# Mutating a minibinder against a Streptomyces winged helix-turn-helix regulator

The target is a winged helix-turn-helix transcriptional regulator from Streptomyces.

Target sequence: MSTAPRDAVTPKRKAVVAALGVCGERWSLLVILEISQGVHRFGEILEATGAPRNTLANRLHKLQSAGLLERRLYSTQPSRYEYHLTDAGHDLEPVLAGLSCWGDRWVLGGRETCPASGRGCPPQTPGARGRDPLANPREVPDSTDPTDDS

Starting binder: SLMEDLREIREQYQRNREAYISKFRRQAGGGPLSPAARRELRDILREVRQSARLAREPSIEEYRAQ

Folding the sequences together gives this model.
Amino acid sequence: MSTAPRDAVTPKRKAVVAALGVCGERWSLLVILEISQGVHRFGEILEATGAPRNTLANRLHKLQSAGLLERRLYSTQPSRYEYHLTDAGHDLEPVLAGLSCWGDRWVLGGRETCPASGRGCPPQTPGARGRDPLANPREVPDSTDPTDDS
Amino acid sequence: SLMEDLREIREQYQRNREAYISKFRRQAGGGPLSPAARRELRDILREVRQSARLAREPSIEEYRAQ
């Protein structure tokens, strides 16, 4: 059995990189989460996410261009729009559930948002620390939020 | 109010623009930006301007509905 060179991109890595290119920017998954829970109007999404206004507009635009969201006209005179998940956007809901379970277990100390906690949630990963895993700053700058250089 | 939200869009645009310019100047150590860095900064500032532009219509829509 031969081992591929270490420079080779595996199919799983390639797929994850592609997904992160679409929804891996700060705020993007939180925006999708809020919309999946019935928050559809720009001002409501802004309030629910806490994102800066220009950043939210950027994320909504990119998610729509990637086919994860669509704008729906819900009123006329004046025209007003809501943001709704497409089928592709809805397919991220299991990913959000996994993030919620992981965050509940490893960051929040358990049992707040994982519906399978106590039975189906995996045990803590071996080597997990009792410390906040988010203490390390992010390295990649947000192109629309340069103050987020942590 | 709408005027406050439109002011917020402008202020966020200006703050982000200035922050990115400062970031690139620090990375250049006070010297001139390389041609690659200048192109990258230009692309970033275009996105910063577009983000502010994109924020205007939904902000106006909110207040027209009230």

All structures and binding outcomes here are computed predictions, not measurements.

## E61W

E61W is predicted to destabilize the complex greatly. The binder's Glu61, in helix 2, rests against target Tyr81, but with tryptophan there the binder cannot be placed reliably. Either the added bulk or the lost charge could be responsible.

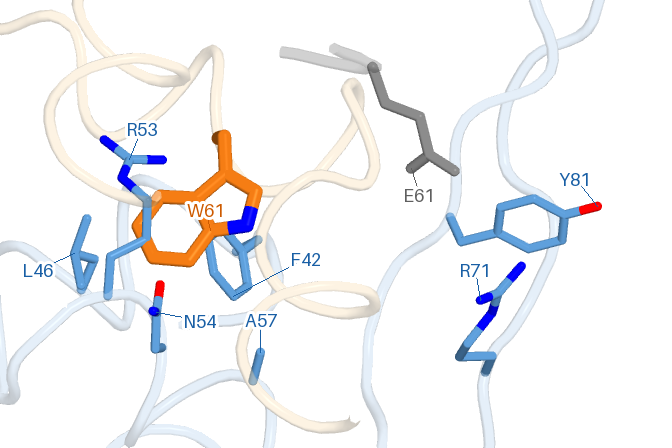
E61W overlaid on the baseline pose, with the old side chain gray, the new one orange and target residues, including Arg71 and Tyr81, blue. Here and below, any dashes link polar atoms that lie close in one sampled model; the discussion ignores those that don't recur across predictions.

## S59N

A large predicted destabilization follows from S59N. The binder's Ser59 hydrogen-bonds to target Arg53, whereas the variant finds no convincing binding mode. Asparagine is also polar, but its larger amide may not fit where the hydroxyl does.

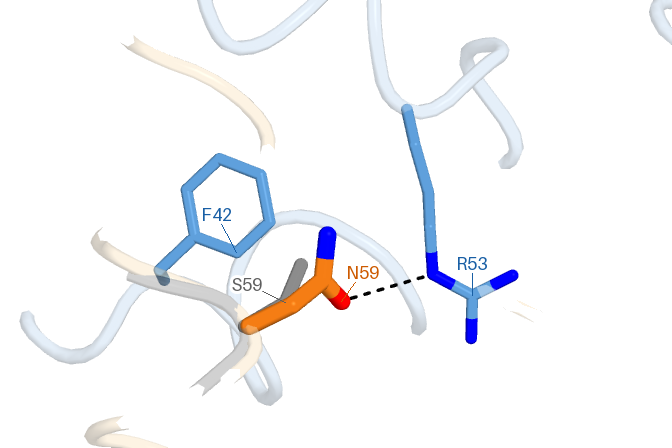
S59N beside target Phe42 and Arg53.

## Q12N

Q12N, in helix 1, is predicted to destabilize the complex. The binder's Gln12 lies against target Pro52 and Asn54 and hydrogen-bonds to the Asn54 backbone. Asparagine only grazes this stretch, and the binder shifts. Being one methylene shorter, it probably lacks the reach.

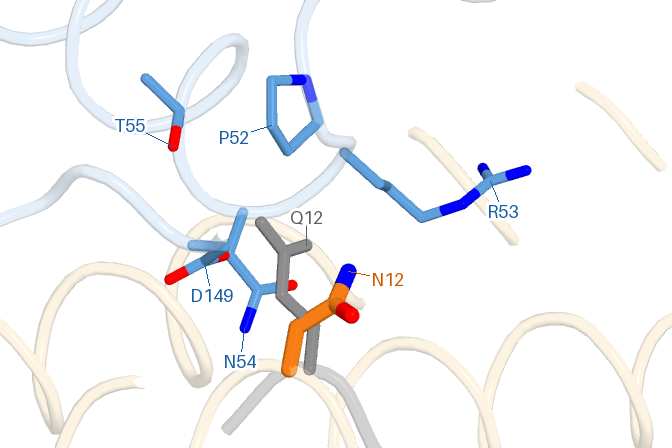
Q12N near target Pro52, Arg53, Asn54 and Thr55.

## N16F

With N16F, the modelled complex is much less stable. The binder's Asn16, in helix 1, only brushes target Thr144, Asp145 and Pro146, and the variant has no dependable placement. Such faint contacts do not explain so large an effect.

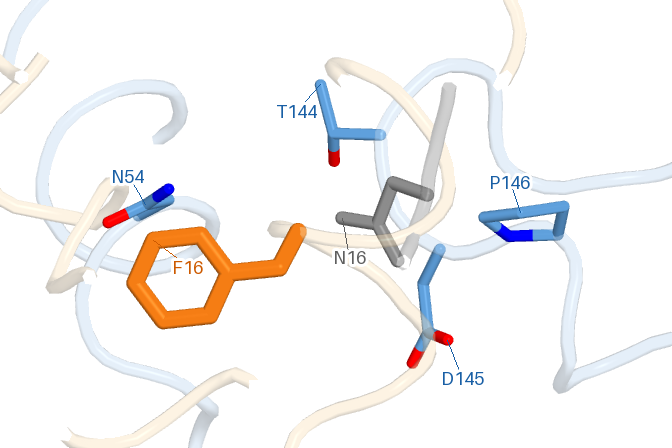
N16F overlaid on the baseline pose, near target Thr144, Asp145 and Pro146.

## E57A

E57A is predicted to destabilize the complex strongly. The binder's Glu57, in helix 2, hardly reaches target Arg71, yet alanine leaves the binding mode uncertain. The carboxylate may supply a longer-range attraction to that arginine.

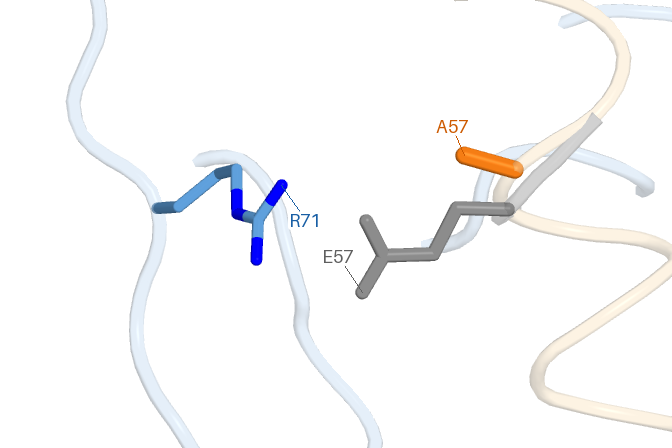
E57A overlaid on the baseline pose, with target Arg71.

## E62D

E62D is predicted to stabilize the complex. Near the end of helix 2, the binder's Glu62 touches target Gly43, hydrogen-bonds to its backbone and forms a salt bridge with target Arg53. The shorter aspartate keeps only the hydrogen bond, so the contacts do not account for the gain. This variant becomes the baseline.

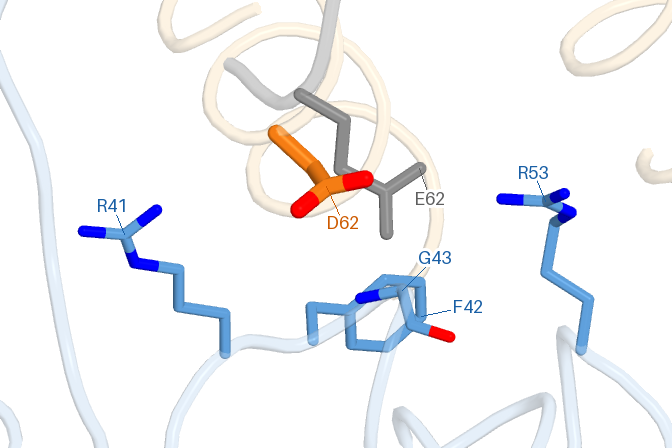
E62D among target Phe42, Gly43 and Arg53.

## Q12E

The prediction for Q12E is a more stable complex. In this baseline, the binder's Gln12 hydrogen-bonds to the backbone of target Arg53 and Asn54. Glutamate keeps those bonds and adds the backbone and side chain of target Thr55, while binder Ala55 gains contact with target Arg53.

These target residues begin a helix, where exposed backbone NH groups often welcome a carboxylate, which may explain the gain. Q12E joins E62D in the baseline.

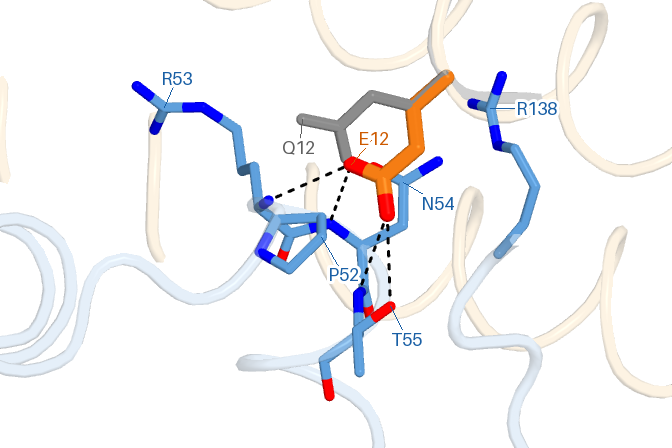
Q12E with target Pro52 through Thr55, the previous binder overlaid on the new pose.

## S51T

S51T sharply destabilizes the predicted complex. The binder's Ser51, in helix 2, sits against target Asn54 and hydrogen-bonds to Asn58. Threonine retains a hydroxyl but yields no trustworthy pose, suggesting little room for its extra methyl group.

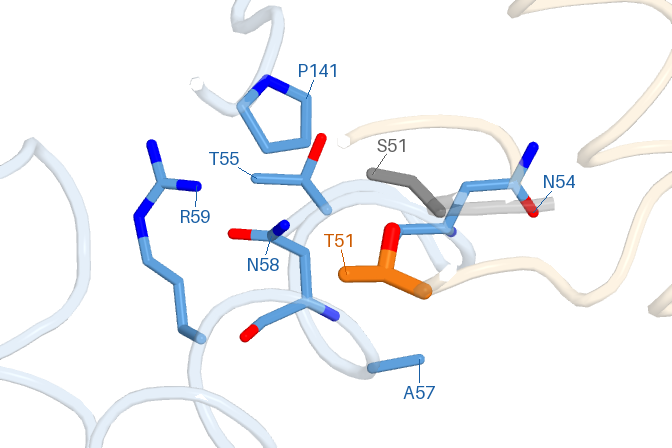
S51T overlaid on the baseline pose, near target Asn54, Ala57 and Asn58.

## R56S

R56S is expected to destabilize the complex substantially. Neither side chain at this helix 2 position holds a lasting contact with the target, although the binder moves. The contacts offer no explanation, but serine's lower helix propensity is one possibility.

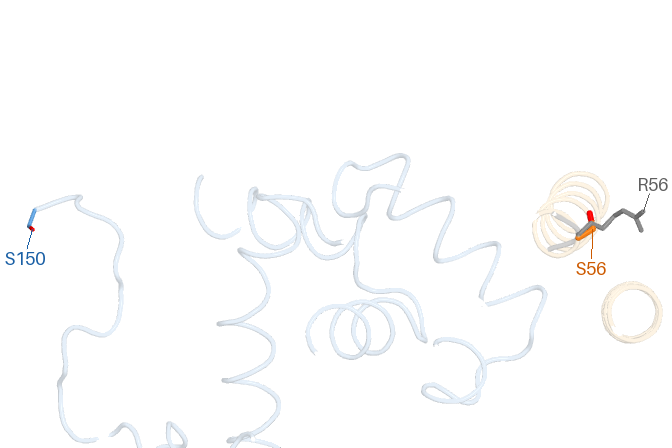
R56S with target Ser150.

## P58I

With P58I, the modelled complex gains stability. The binder's Pro58 touches target Phe42, while isoleucine reaches both Phe42 and Ala57. It plausibly fills this hydrophobic patch better, and replacing proline may also relax helix 2.

The binder repositions: its Asp62 gains a salt bridge with target Arg71, its Ala65 moves from target Arg80 to Tyr81, and its Ser59 loses the hydrogen bond to target Arg53. P58I is carried into the baseline.

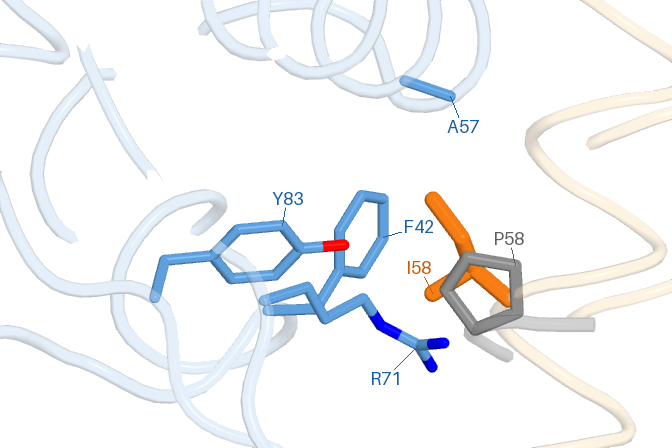
P58I near target Phe42 and Ala57, the previous binder overlaid on the new pose.

## D62N

D62N is predicted to destabilize the complex. The binder's Asp62 now pairs with target Arg71, whereas neutral asparagine merely skims target Phe42, Ser79 and Tyr81. Binder Ala19 and Tyr20 gain contacts along target Thr144 to Pro146, apparently without compensating. Since the two side chains are similar in size, the charge probably matters here.

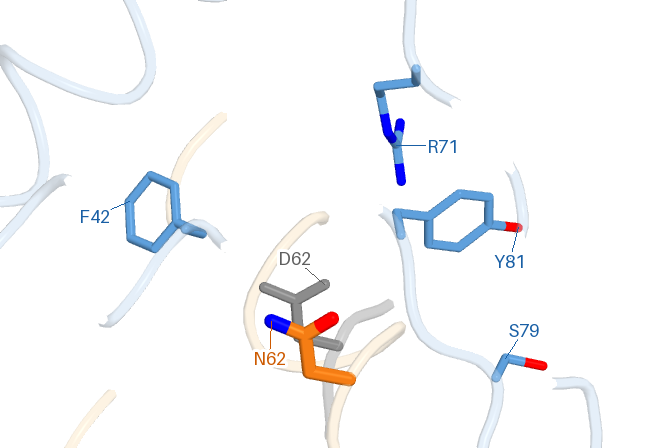
D62N among target Phe42, Arg71, Ser79 and Tyr81.

## E8A

E8A leaves predicted stability about unchanged. The salt bridge from binder Glu8, in helix 1, to target Arg53 disappears, while binder Glu12, Ala19 and Tyr20 pick up contacts with target Arg53, Pro146 and Thr144, respectively. The bridge may be dispensable, or these gains may offset it. The baseline keeps Glu8.

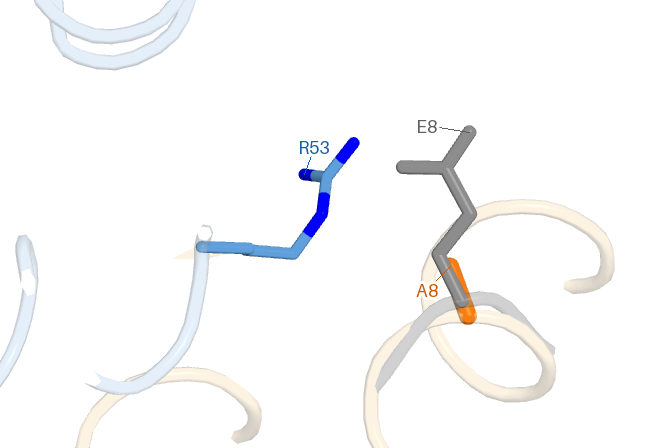
E8A beside target Arg53.

## E47Y

A large loss of stability is computed for E47Y. The binder's Glu47, in helix 2, hydrogen-bonds to target Asn58 and forms a salt bridge with Lys62, but also sits near the like-charged target Glu25. Tyrosine would remove that repulsion, yet gives no reliable binding mode. Losing the bridge or adding a ring presumably costs more.

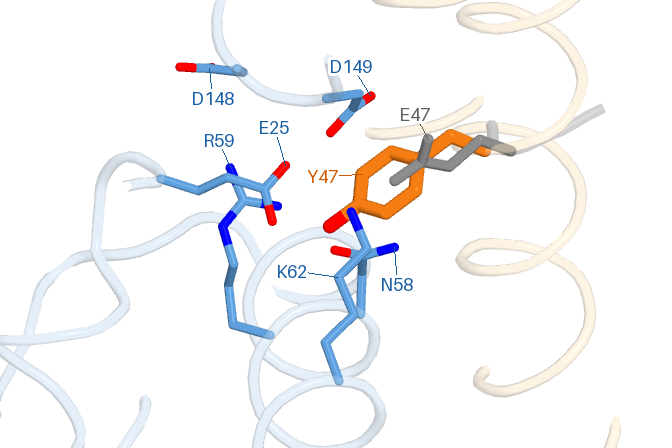
E47Y overlaid on the baseline pose, with target Glu25, Asn58 and Lys62.

## R15E

R15E is predicted to be roughly neutral. Neither arginine nor glutamate at this helix 1 position engages the target consistently, which probably explains why reversing the charge is tolerated. The mutation is not kept.

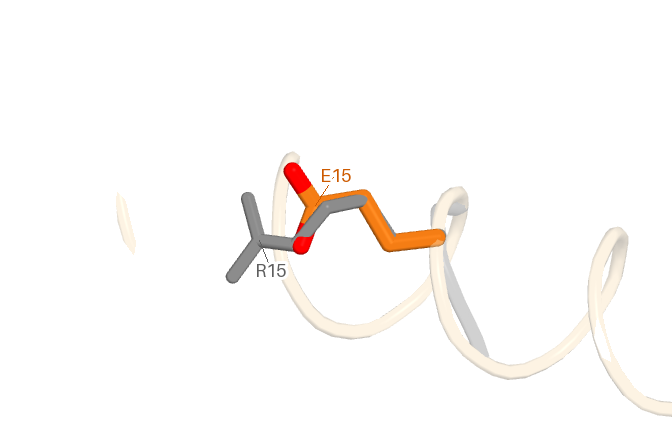
R15E, the previous binder overlaid on the new pose, with no target residue close enough to draw.

## E12Q

The reversion E12Q makes little difference to predicted stability. Glutamine loses the hydrogen bonds from binder Glu12 to target Thr55 but preserves those to the Arg53 and Asn54 backbone. The binder shifts, and its Glu8 settles against target Arg53.

Glutamate's earlier advantage thus seems to depend on context, since P58I has altered the pose in between. Glu12 stays in the baseline.

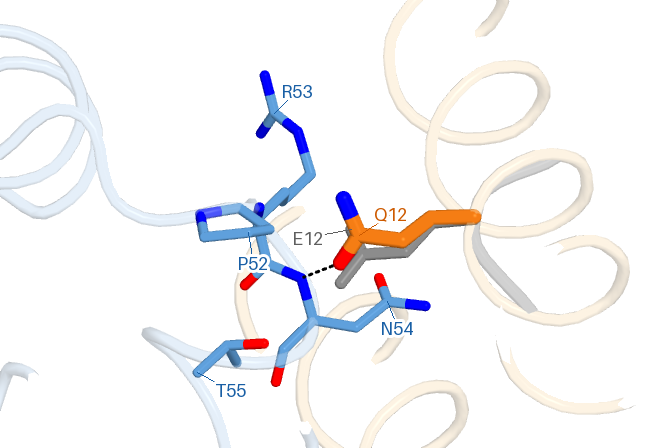
E12Q with target Pro52 through Thr55, the previous binder overlaid on the new pose.

## E12I

E12I is predicted to destabilize the complex severely. Isoleucine touches only target Asn54, and its branched hydrocarbon cannot replace glutamate's hydrogen bonds. As the binder moves, its Asp5, Ile58 and Asp62 lose interactions with target Arg53, Ala57 and Arg71, respectively. Position 12 therefore appears to help anchor both helices.

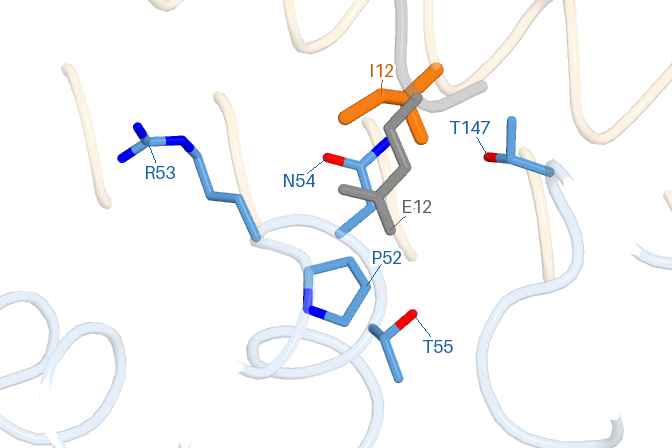
E12I near target Pro52, Arg53, Asn54 and Thr55.

## I58K

For I58K, the computed complex is far less stable. The binder's Ile58 covers target Phe42 and Ala57, while the lysine variant has no well-defined placement. A positive charge probably suits neither this nonpolar patch nor the nearby target Arg71.

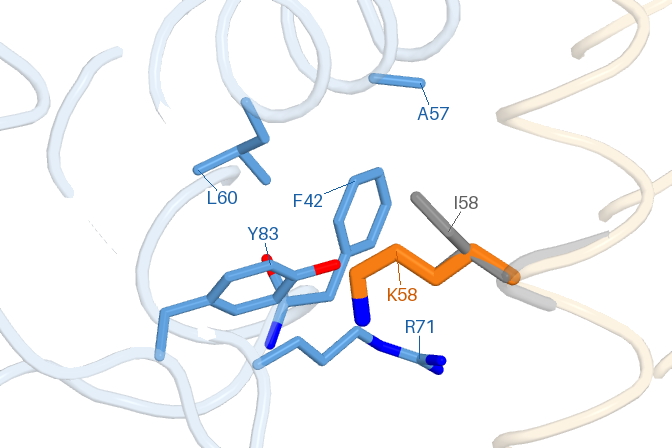
I58K overlaid on the baseline pose, with target Phe42, Ala57 and Arg71.

## E12H

E12H greatly destabilizes the modelled complex. Histidine still lies against target Pro52 and Asn54 and hydrogen-bonds to Asn54, but glutamate's bonds to the target backbone are gone. Elsewhere, binder Gln50 and Ser59 gain hydrogen bonds to target His61 and Arg53, while binder Asp62 and Ala65 let go of target Arg71 and Tyr81. Polarity alone seems insufficient without the geometry to reach the backbone.

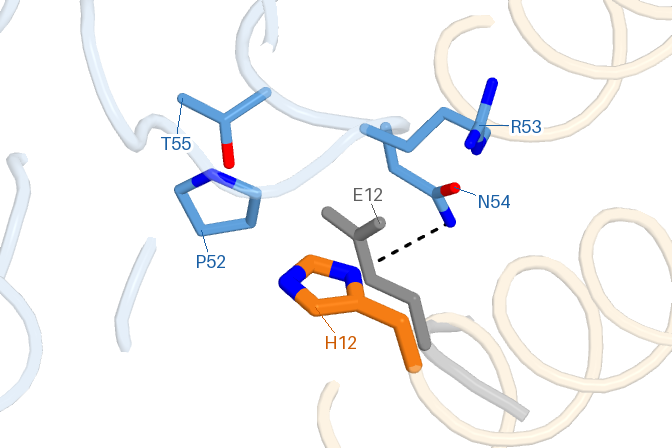
E12H beside target Pro52, Arg53, Asn54 and Thr55.

## Q12E+P58I+E62D

The best design carries Q12E+P58I+E62D and is predicted to form a far more stable complex than the starting binder, with a confidently modelled interface.

Final binder: SLMEDLREIREEYQRNREAYISKFRRQAGGGPLSPAARRELRDILREVRQSARLAREISIEDYRAQ

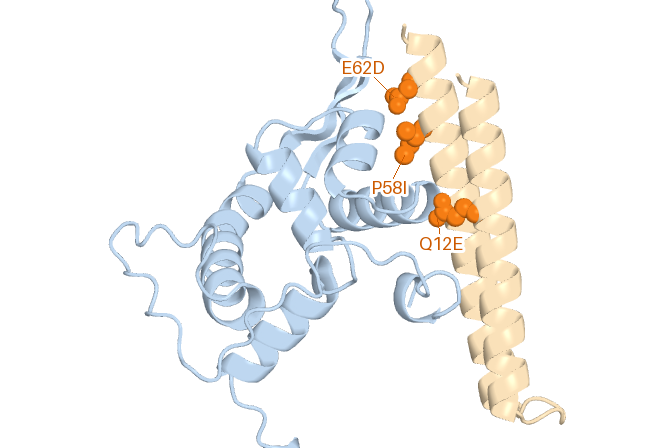
The whole final complex, with the target pale blue, the binder pale orange and the side chains of Q12E+P58I+E62D as orange spheres.

## What this target wants from a binder

On helix 1, the predictions favor glutamate or glutamine at position 12, long enough to hydrogen-bond to the backbone of target Arg53 and Asn54. Binder Asp5 and Ile9 also contact target Arg53, though neither is varied here, while positions 8 and 15 each tolerate the change tried.

On helix 2, they favor a hydrophobic isoleucine at 58 against target Phe42 and Ala57, and a small serine at 51 beside target Asn54 and Asn58. Acidic side chains complement the target's basic ones: binder Glu47 pairs with Lys62, and binder Glu61 and Asp62 with Arg71.

The predictions argue against short, branched or ring-shaped side chains at binder position 12, lysine at 58, a neutral amide at 62, and the aromatics tried at 16, 47 and 61. They also favor retaining Arg56, Glu57 and Ser59, a reminder that a residue with little contact in the final model is not necessarily free to change.